Designing a minibinder against a 2-oxoacid:acceptor oxidoreductase gamma subunit

The target is a 2-oxoacid:acceptor oxidoreductase gamma subunit of the pyruvate/2-ketoisovalerate family.

Target sequence: MNIEIICSGFGGQGVLTTGMLMAYAFHRSGKNITWYPSYGSEMRGGTANCMVKASDSEIASPYVKNIDILVTLNEPAITKFEGQIKCGGHLFVNASLVPDDREYREDINVTKVDTEALAAEVNNPKGANIAMIGAMLKKTHILSFDAYNDAMTKYFSDKGKSAFTAKNTAALKAGYDFV

Starting binder sequence: MYENMSLEELEKEFKKLIKEFKKLSKNDDDETEEKKDKIFYKMYKVQEQVAKNFGYKYLLKLNKEFFKYIFGVI

The predicted pose of the binder on its target:
């Protein structure tokens, strides 16, 4: 395995934490990982990005230049990174925040997910990012549902937040089952 | 912001930032998420300065230390 992922969205949307949990899930599955935030002048304009690498081999740098999976929570993230997606790579789009008629590269796999609607459906208004990851797991198979769910559950349990487990699993499943 | 620090000073600053992040990680409200993002930005600046002046080997060392403190293993 050698997977390069960018998670991108507005600052304060939990983008960096989402990427950090993804890296943690890969680490628990026995992969070498890096997680590295990426900033530019647009940080003031509200974009937050992180770069996640997972590999069976040692990782020489944390920088992602050629994207296998782009997870986006807003439209500016798509415009910024779409060109860096490998041919045959994956783009996950938050349908709530992007026009329905937006055109995408023809050589990539685009998955549109209305993450706010899915989060509301399971009464987990903070679960939009989790629902997006559920869709990504289903489409890419880079981690099993159970492997990611176990990592997420342990992360929140270690923070004294086991009460959120059912809602988080429901959000992950909602995204997973949507696609 | 960190351009005049030695490697030892940058490593000490990075460990301080890890401890600050860990204290915040017990909360998940919107204000706490913004504070976490500010700490991530500082960690990024420290790691970029380390890479610039001392090489990627030391950047990756700091990156692994972050995960060690937050998740207990790397």
């Amino acid at each position: 395995m050698n997977i390069e992922i960018i998670c991108s969205g507005f600052g304060g949307q939990g983008v960096l934490t989402t990427g950090m949990l993804m890296a943690y899930a890969f680490h628990r599955s026995g992969k070498n990982i890096t997680w590295y935030p990426s900033y530019g002048s647009e940080m003031r304009g509200g974009t937050a990005n992180c770069m996640v690498k997972a590999s069976d081999s040692e990782i020489a740098s944390p920088y992602v230049k050629n994207i296998d999976i782009l997870v986006t929570l807003n439209e500016p993230a798509i415009t910024k990174f779409e060109g860096q997606i490998k041919c045959g790579g994956h783009l996950f789009v938050n349908a709530s925040l992007v026009p329905d008629d937006r055109e995408y590269r023809e050589d990539i796999n685009v998955t549109k997910v209305d993450t706010e609607a899915l989060a509301a459906e399971v009464n987990n208004p903070k679960g939009a990012n989790i629902a997006m990851i559920g869709a990504m797991l289903k489409k890419t198979h880079i981690l099993s549902f159970d492997a990611y769910n176990d990592a997420m559950t342990k992360y929140f349990s270690d923070k004294g937040k086991s009460a959120f487990t059912a809602k988080n699993t429901a959000a992950l499943k909602a995204g997973y089952d949507f696609v | 912001m960190y351009e005049n620090m030695s490697l030892e000073e940058l490593e000490k600053e990075f460990k301080k930032l890890i401890k600050e992040f860990k204290k915040l990680s017990k909360n998940d409200d919107d204000e706490t998420e913004e504070k976490k993002d500010k700490i991530f930005y500082k960690m990024y600046k420290v790691q970029e300065q380390v890479a610039k002046n001392f090489g990627y080997k030391y950047l990756l060392k700091l990156n692994k230390e972050f995960f060690k403190y937050i998740f207990g293993v790397i």

Every structure here, and every conclusion about binding, comes from computational prediction rather than measurement.

1. Q: The starting binder is the first reference for comparison. What does p.Ile70Glu, in its third helix, do?

A: The predicted effect is neutral, so the reference stays. Ile70 only grazes target Met20. Glu70 rests against target Met20 and Tyr155, hydrogen-bonds to that tyrosine and forms a salt bridge with target Lys159. The cost of taking a charge out of water may offset these gains.

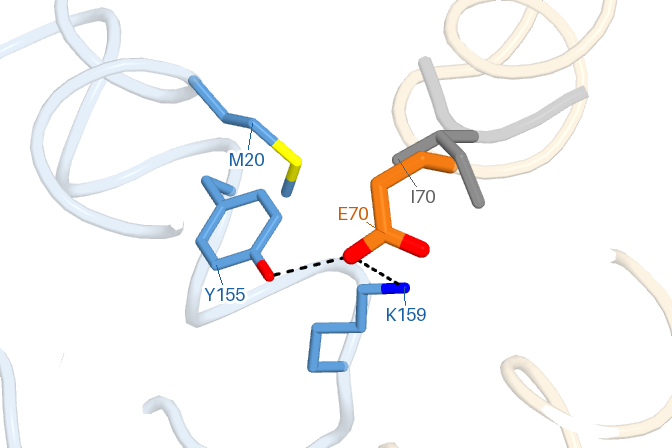
Position 70 in p.Ile70Glu, with the old side chain gray, the new one orange and target Met20, Tyr155 and Lys159 blue. Throughout, dashed lines are the polar contacts of just the one model drawn; the text counts only contacts that most of the models share.

2. Q: What follows from p.Asp28Glu, in the loop after the binder's first helix?

A: The predicted effect is again neutral, and Asp28 is kept. Aspartate forms a salt bridge with target Lys161, whereas the longer glutamate merely brushes target Lys126 and Lys159. Binder Glu33 meanwhile settles against target Gly12 and Gly14, which may compensate.

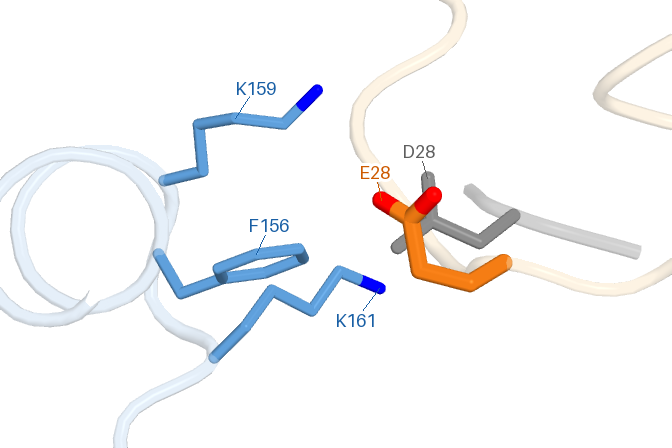
The p.Asp28Glu mutation beside target Phe156, Lys159 and Lys161.

3. Q: How does a design fare with p.Tyr44Asp and p.Glu48Gly in the second helix and p.Leu60His in the third?

A: Its predicted effect is negative, and it is dropped. Asp44 hydrogen-bonds to target Tyr36 and the backbone of Tyr39 and Gly40, but lacks the ring that lay across Tyr36, Pro37 and Tyr39. Gly48 loses the glutamate's hydrogen bonds to target Tyr36 and Tyr63. His60 trades nonpolar contact with target Ala60 and Ser61 for backbone hydrogen bonds. The new polar contacts apparently fall short, though no single mutation can be blamed.

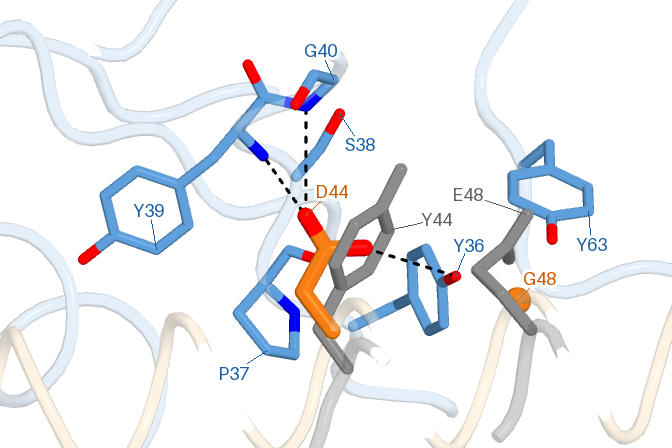
The p.Tyr44Asp and p.Glu48Gly mutations with target Tyr36, Pro37, Tyr39, Gly40 and Tyr63.

4. Q: What happens with p.Phe71Gln, late in the third helix?

A: The predicted effect is neutral, and Phe71 stays. Its ring sits among target Met20, Tyr24 and Tyr155, while glutamine instead hydrogen-bonds to target His27. Binder Phe67 gains contact with target Tyr24, perhaps covering some of the vacated surface.

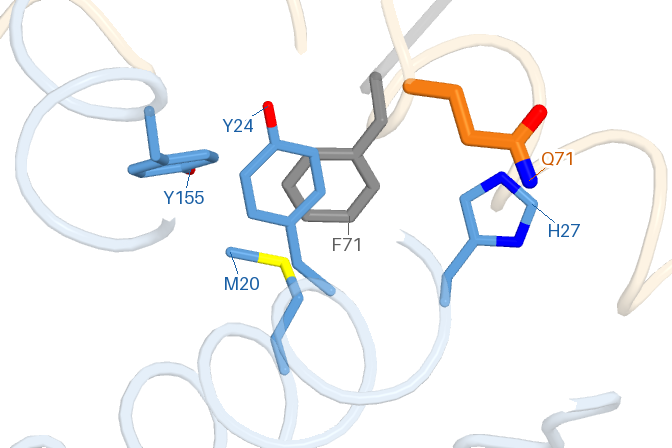
The p.Phe71Gln mutation amid target Met20, Tyr24, His27 and Tyr155.

5. Q: What comes of combining p.Phe21Ile and p.Lys26Asp, around the first helix, with p.Gln47Val in the second?

A: Together they have a negative predicted effect and are discarded. Ile21 loses the phenylalanine's contact with target Met20. Asp26, like the lysine before it, hardly reaches target Lys159 and Lys161, so reversing the charge yields no salt bridge. Val47 still meets target Tyr36, but binder Glu48 and Leu59 no longer lie against that ring, which may contribute to the decline.

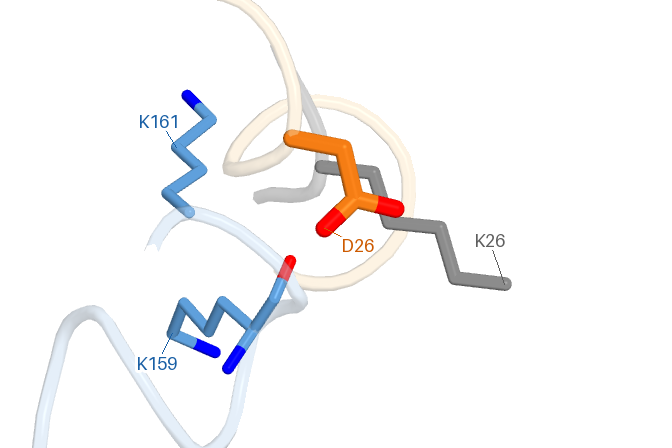
The p.Lys26Asp mutation near target Lys159 and Lys161.

6. Q: What is the result of p.Leu60Ala, in the third helix?

A: The predicted effect is negative, so Leu60 remains. Leucine leans against Ala60 and Ser61 in a target loop, while alanine makes no lasting contact. Binder Tyr41 picks up target Met43, but this seems not to replace the leucine's nonpolar reach.

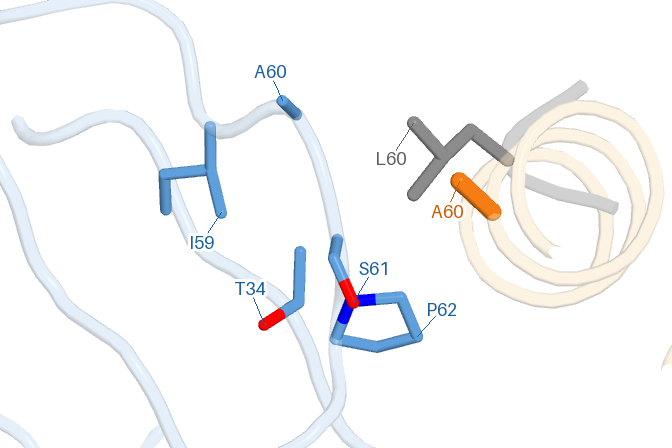
The p.Leu60Ala mutation by target Thr34, Ile59, Ala60, Ser61 and Pro62.

7. Q: How does p.Phe21Val, in the first helix, compare with the reference?

A: It is neutral in predicted effect and is not adopted. Valine loses touch with target Met20, while binder Asp37 and Tyr44 gain contacts with target Tyr39 and Ser38, respectively. The ring at 21 looks dispensable, which suggests that its loss alone does not explain design 5.

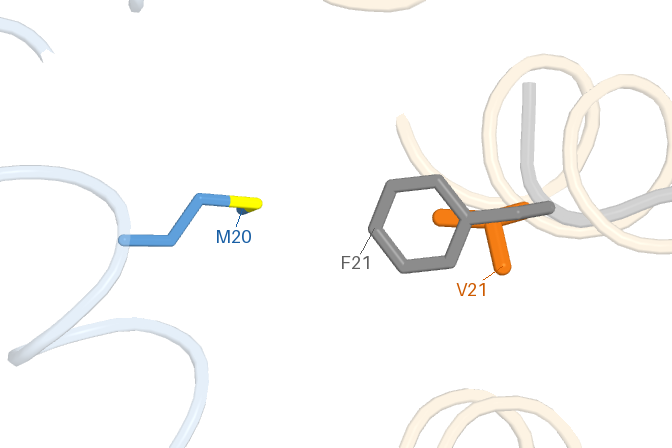
The p.Phe21Val mutation opposite target Met20.

8. Q: What do p.Lys36Tyr in the second helix, p.Tyr56Glu in the third and p.Val73Ile in the tail do together?

A: The predicted effect is positive, and this design becomes the reference. Binder Lys36 sat close to the like charge of target Lys159; tyrosine removes that likely repulsion while making little contact itself. Glu56 stays against target Tyr63 and adds a hydrogen bond to Ser61. The larger Ile73 reaches target Tyr24 as well as His27. Each could help, but their shares cannot be separated.

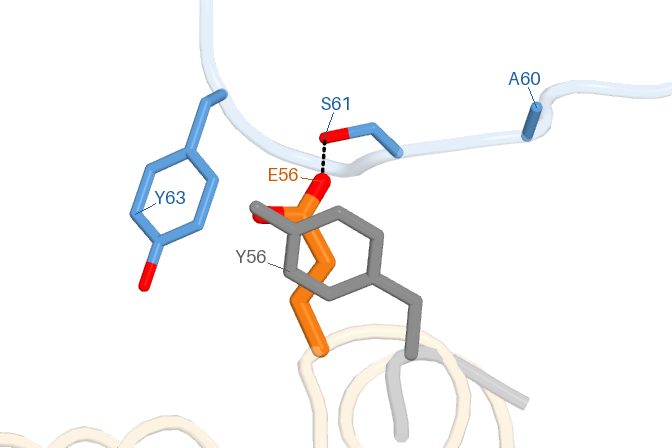
The p.Tyr56Glu mutation with target Ala60, Ser61 and Tyr63.

9. Q: On this reference, what follows from p.Gln47Ile in the second helix with p.Phe71Trp and p.Ile73Tyr near the C-terminus?

A: A negative predicted effect leaves the reference unchanged. Ile47 touches target Pro37 as well as Tyr36. Trp71 keeps target Tyr24 but leaves Met20 and Tyr155 for Ala23, His27 and Ile33. Tyr73 hydrogen-bonds to target His27 but gives up Tyr24, which binder Phe67 also loses. The larger rings may crowd one another, though binder Glu48 also loses its hydrogen bond to target Tyr63.

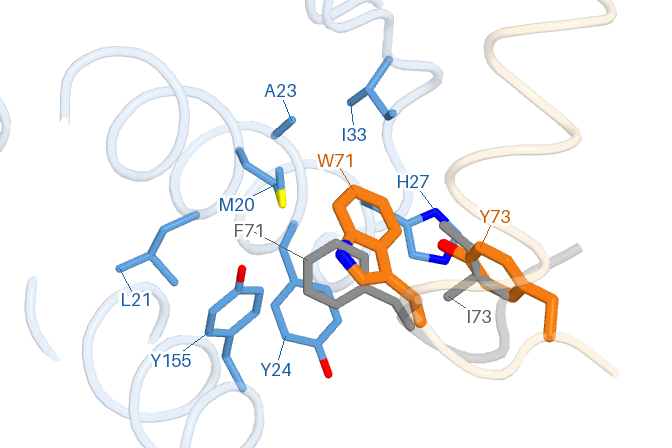
The p.Phe71Trp and p.Ile73Tyr mutations among target Met20, Ala23, Tyr24, His27, Ile33 and Tyr155.

10. Q: How do p.Glu33Trp and p.Glu34Gln, early in the second helix, fare alongside p.Phe71Tyr?

A: The predicted effect of the set is negative, and none is retained. Trp33 stays near target Gly12 and Thr17, but loses the glutamate's contact with Gly14 and hydrogen bond to Thr17. Position 34 has little contact before or after. Tyr71 no longer engages target Met20, Tyr24 or Tyr155. Since design 4 tolerates leaving that patch, position 71 need not be the cause.

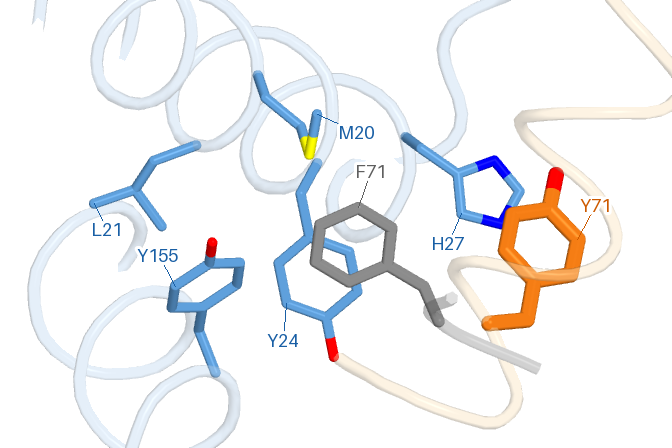
The p.Phe71Tyr mutation with target Met20, Leu21, Tyr24, His27 and Tyr155.

11. Q: What about p.Asp30Glu in the loop, p.Glu34Phe in the second helix and p.Asn63Ile in the third?

A: Their predicted effect is neutral, so the reference holds. Either acid at 30 only skims target Lys126. Phe34 lies over target Gly11 and Gly12, which the glutamate scarcely reached. Ile63 cannot make the asparagine's hydrogen bond to the backbone of target Trp35, but keeps Thr34 and adds Pro62. Gains and losses may balance.

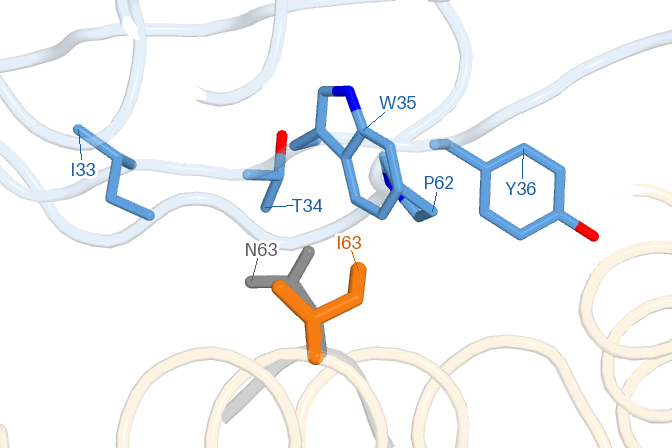
The p.Asn63Ile mutation beside target Ile33, Thr34, Trp35, Tyr36 and Pro62.

12. Q: What happens when p.Glu34Thr and p.Tyr44Leu, in the second helix, join p.Ile70Gly?

A: The predicted effect is strongly negative, and all are rejected. Leu44 still meets target Pro37 and Tyr39 but lacks the tyrosine's hydrogen bond to the Tyr39 backbone. Binder Glu48 also loses its hydrogen bonds to target Tyr36 and Tyr63, and binder Glu56 its bond to target Ser61. Positions 34 and 70 make little contact either way, although glycine may loosen the third helix. The disrupted polar network is a plausible cause, but no one mutation is isolated.

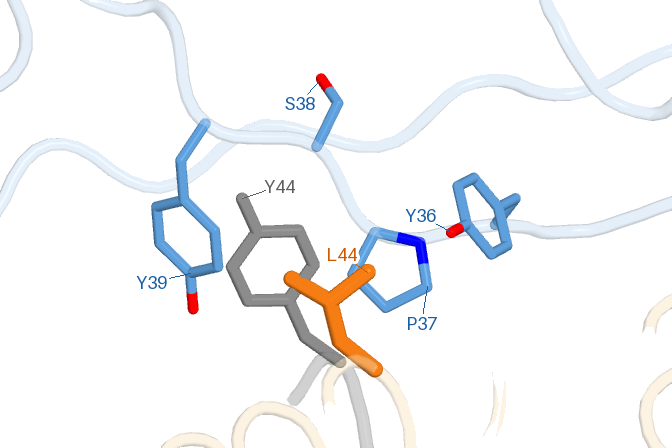
The p.Tyr44Leu mutation against target Tyr36, Pro37, Ser38 and Tyr39.

13. Q: What does p.Ile70Glu do on the current reference?

A: Here the predicted effect is negative, and Ile70 stays. The isoleucine has no stable contact, while glutamate again bonds to target Tyr155 and Lys159. However, binder Tyr44, Glu56 and Asn63 lose contacts with target Ser38, Ser61 and Thr34, respectively. The Ser61 bond did not exist when design 1 was made, so the same mutation may now have more to disturb.

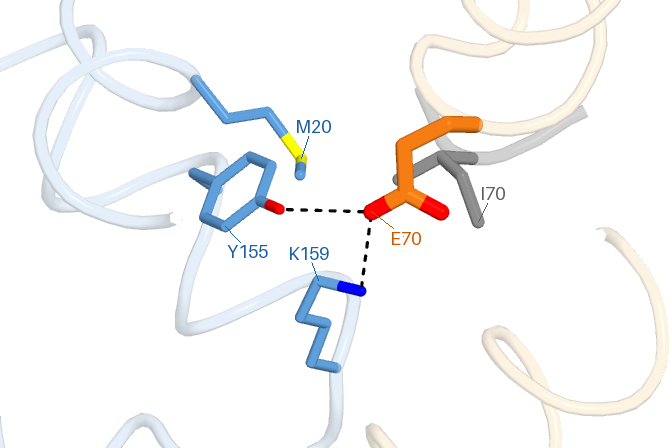
The p.Ile70Glu mutation facing target Met20, Tyr155 and Lys159.

14. Q: What is the outcome of p.Ile74Phe, at the binder's last residue?

A: This mutation has a positive predicted effect and is carried into a new reference. Ile74 had no persistent contact in the previous one, whereas phenylalanine lies against target His27 and Ile33. Binder Asn63 gains a hydrogen bond to the backbone of target Ile33, and binder Asp37 nestles against target Tyr39. The longer, flat side chain probably anchors the tail where helix meets strand on the target.

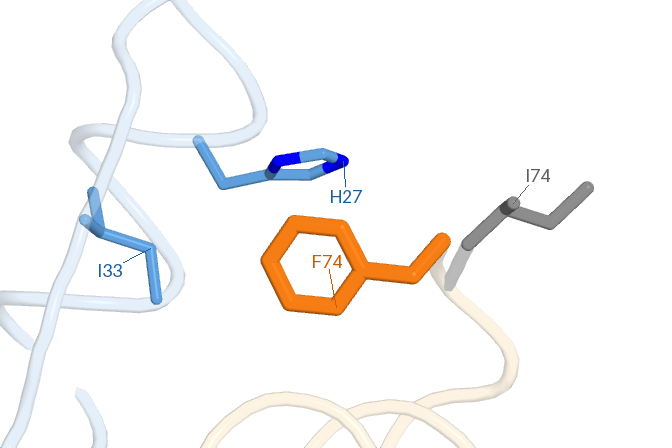
The p.Ile74Phe mutation next to target His27 and Ile33.

15. Q: What does p.Asn63Ile do when it is the only mutation?

A: The predicted effect is neutral, and Asn63 is kept. Asparagine hydrogen-bonds to the backbone of target Ile33 and Trp35. Isoleucine forfeits those bonds, stays against target Thr34 and gains Pro62. As design 11 hinted, this site seems to accept either polar bonding or nonpolar contact.

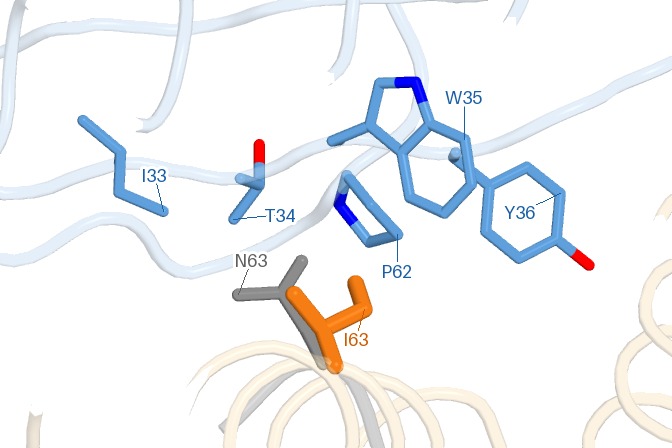
The p.Asn63Ile mutation along target Ile33, Thr34, Trp35, Tyr36 and Pro62.

16. Q: How does the design respond to p.Leu59Met, in the third helix?

A: The predicted effect is strongly negative, so Leu59 stays. Both side chains touch target Tyr36, Pro62 and Tyr63, so the local contacts do not explain the result. Farther away, binder Asp37 loses a hydrogen bond to target Tyr39, and binder Ser25 one to target Lys161. The flexible, unbranched methionine may seat the whole binder differently.

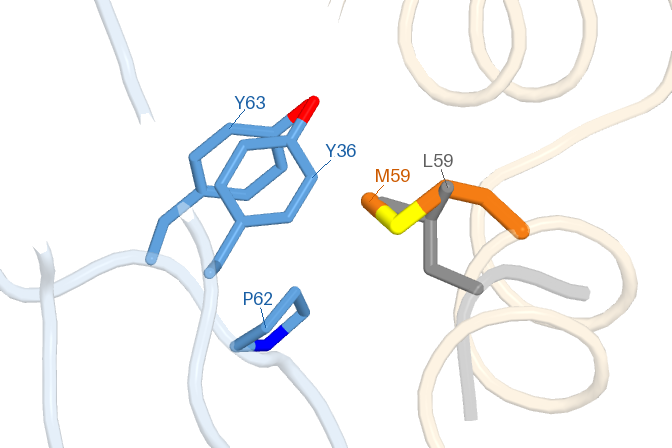
The p.Leu59Met mutation among target Tyr36, Pro62 and Tyr63.

17. Q: What results from p.Asp37Thr and p.Tyr44Pro in the second helix with p.Glu56Leu in the third?

A: Their predicted effect is strongly negative, and the reference stands. Thr37 touches target Tyr39 and Met43 but loses the aspartate's hydrogen bonds to Gly12 and Tyr39. Pro44 shifts from target Ser38 and Tyr39 toward Tyr36, and proline tends to bend a helix. Leu56 gives up the hydrogen bond to target Ser61 and the contact with Tyr63. Any of these could contribute.

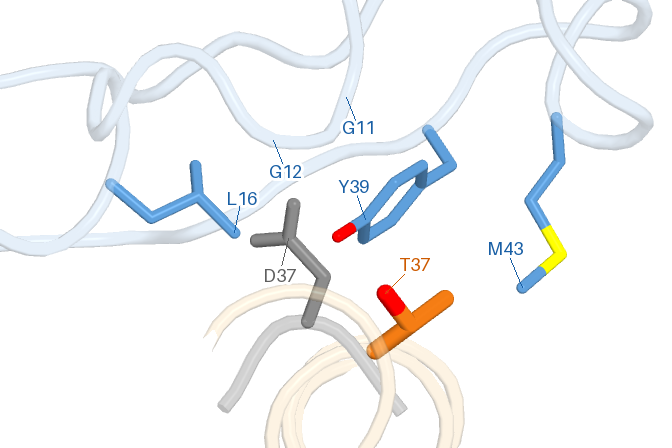
The p.Asp37Thr mutation with target Gly11, Gly12, Leu16, Tyr39 and Met43.

The best design overall is design 14, which carries p.Lys36Tyr, p.Tyr56Glu, p.Val73Ile and p.Ile74Phe. Its predicted effect relative to the start is strongly positive, and its interface is modelled with confidence.

Final binder sequence: MYENMSLEELEKEFKKLIKEFKKLSKNDDDETEEKYDKIFYKMYKVQEQVAKNFGEKYLLKLNKEFFKYIFGIF

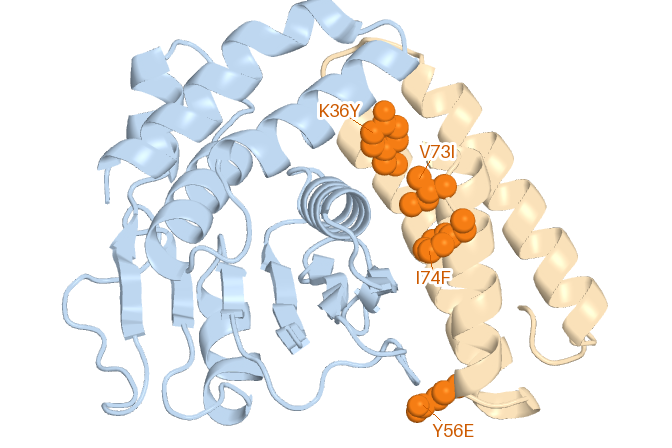
The final complex, with the target pale blue, the binder pale orange and side chains that differ from the start as orange spheres.

What does this target want from a binder? The predictions favor a nonpolar core, with binder Phe40, Phe66 and Phe67 around target Trp35 and the helix bearing Met20. They also favor leucine at binder positions 59 and 60, against the target's Ala60 to Tyr63 loop, and phenylalanine at 74, against target His27 and Ile33. The mutations at 59, 60 and 74 are each tested alone, while the core is simply never varied.

Less directly, the predictions favor an aromatic Tyr44 over target Pro37 to Tyr39, an aliphatic Ile73 by target Tyr24, and hydrogen-bonding acids at binder positions 33, 37, 48 and 56. That evidence comes from combined mutations, as does the case for keeping a positive charge at binder position 36 away from target Lys159. Binder positions 21, 28, 63 and 71 each tolerate some change.

The predictions disfavor methionine at 59, alanine at 60 and, in the combinations tried, replacing Tyr44 or putting proline or glycine into the interface helices. A new salt bridge, such as that from binder Glu70, brings no predicted gain and can come with losses elsewhere.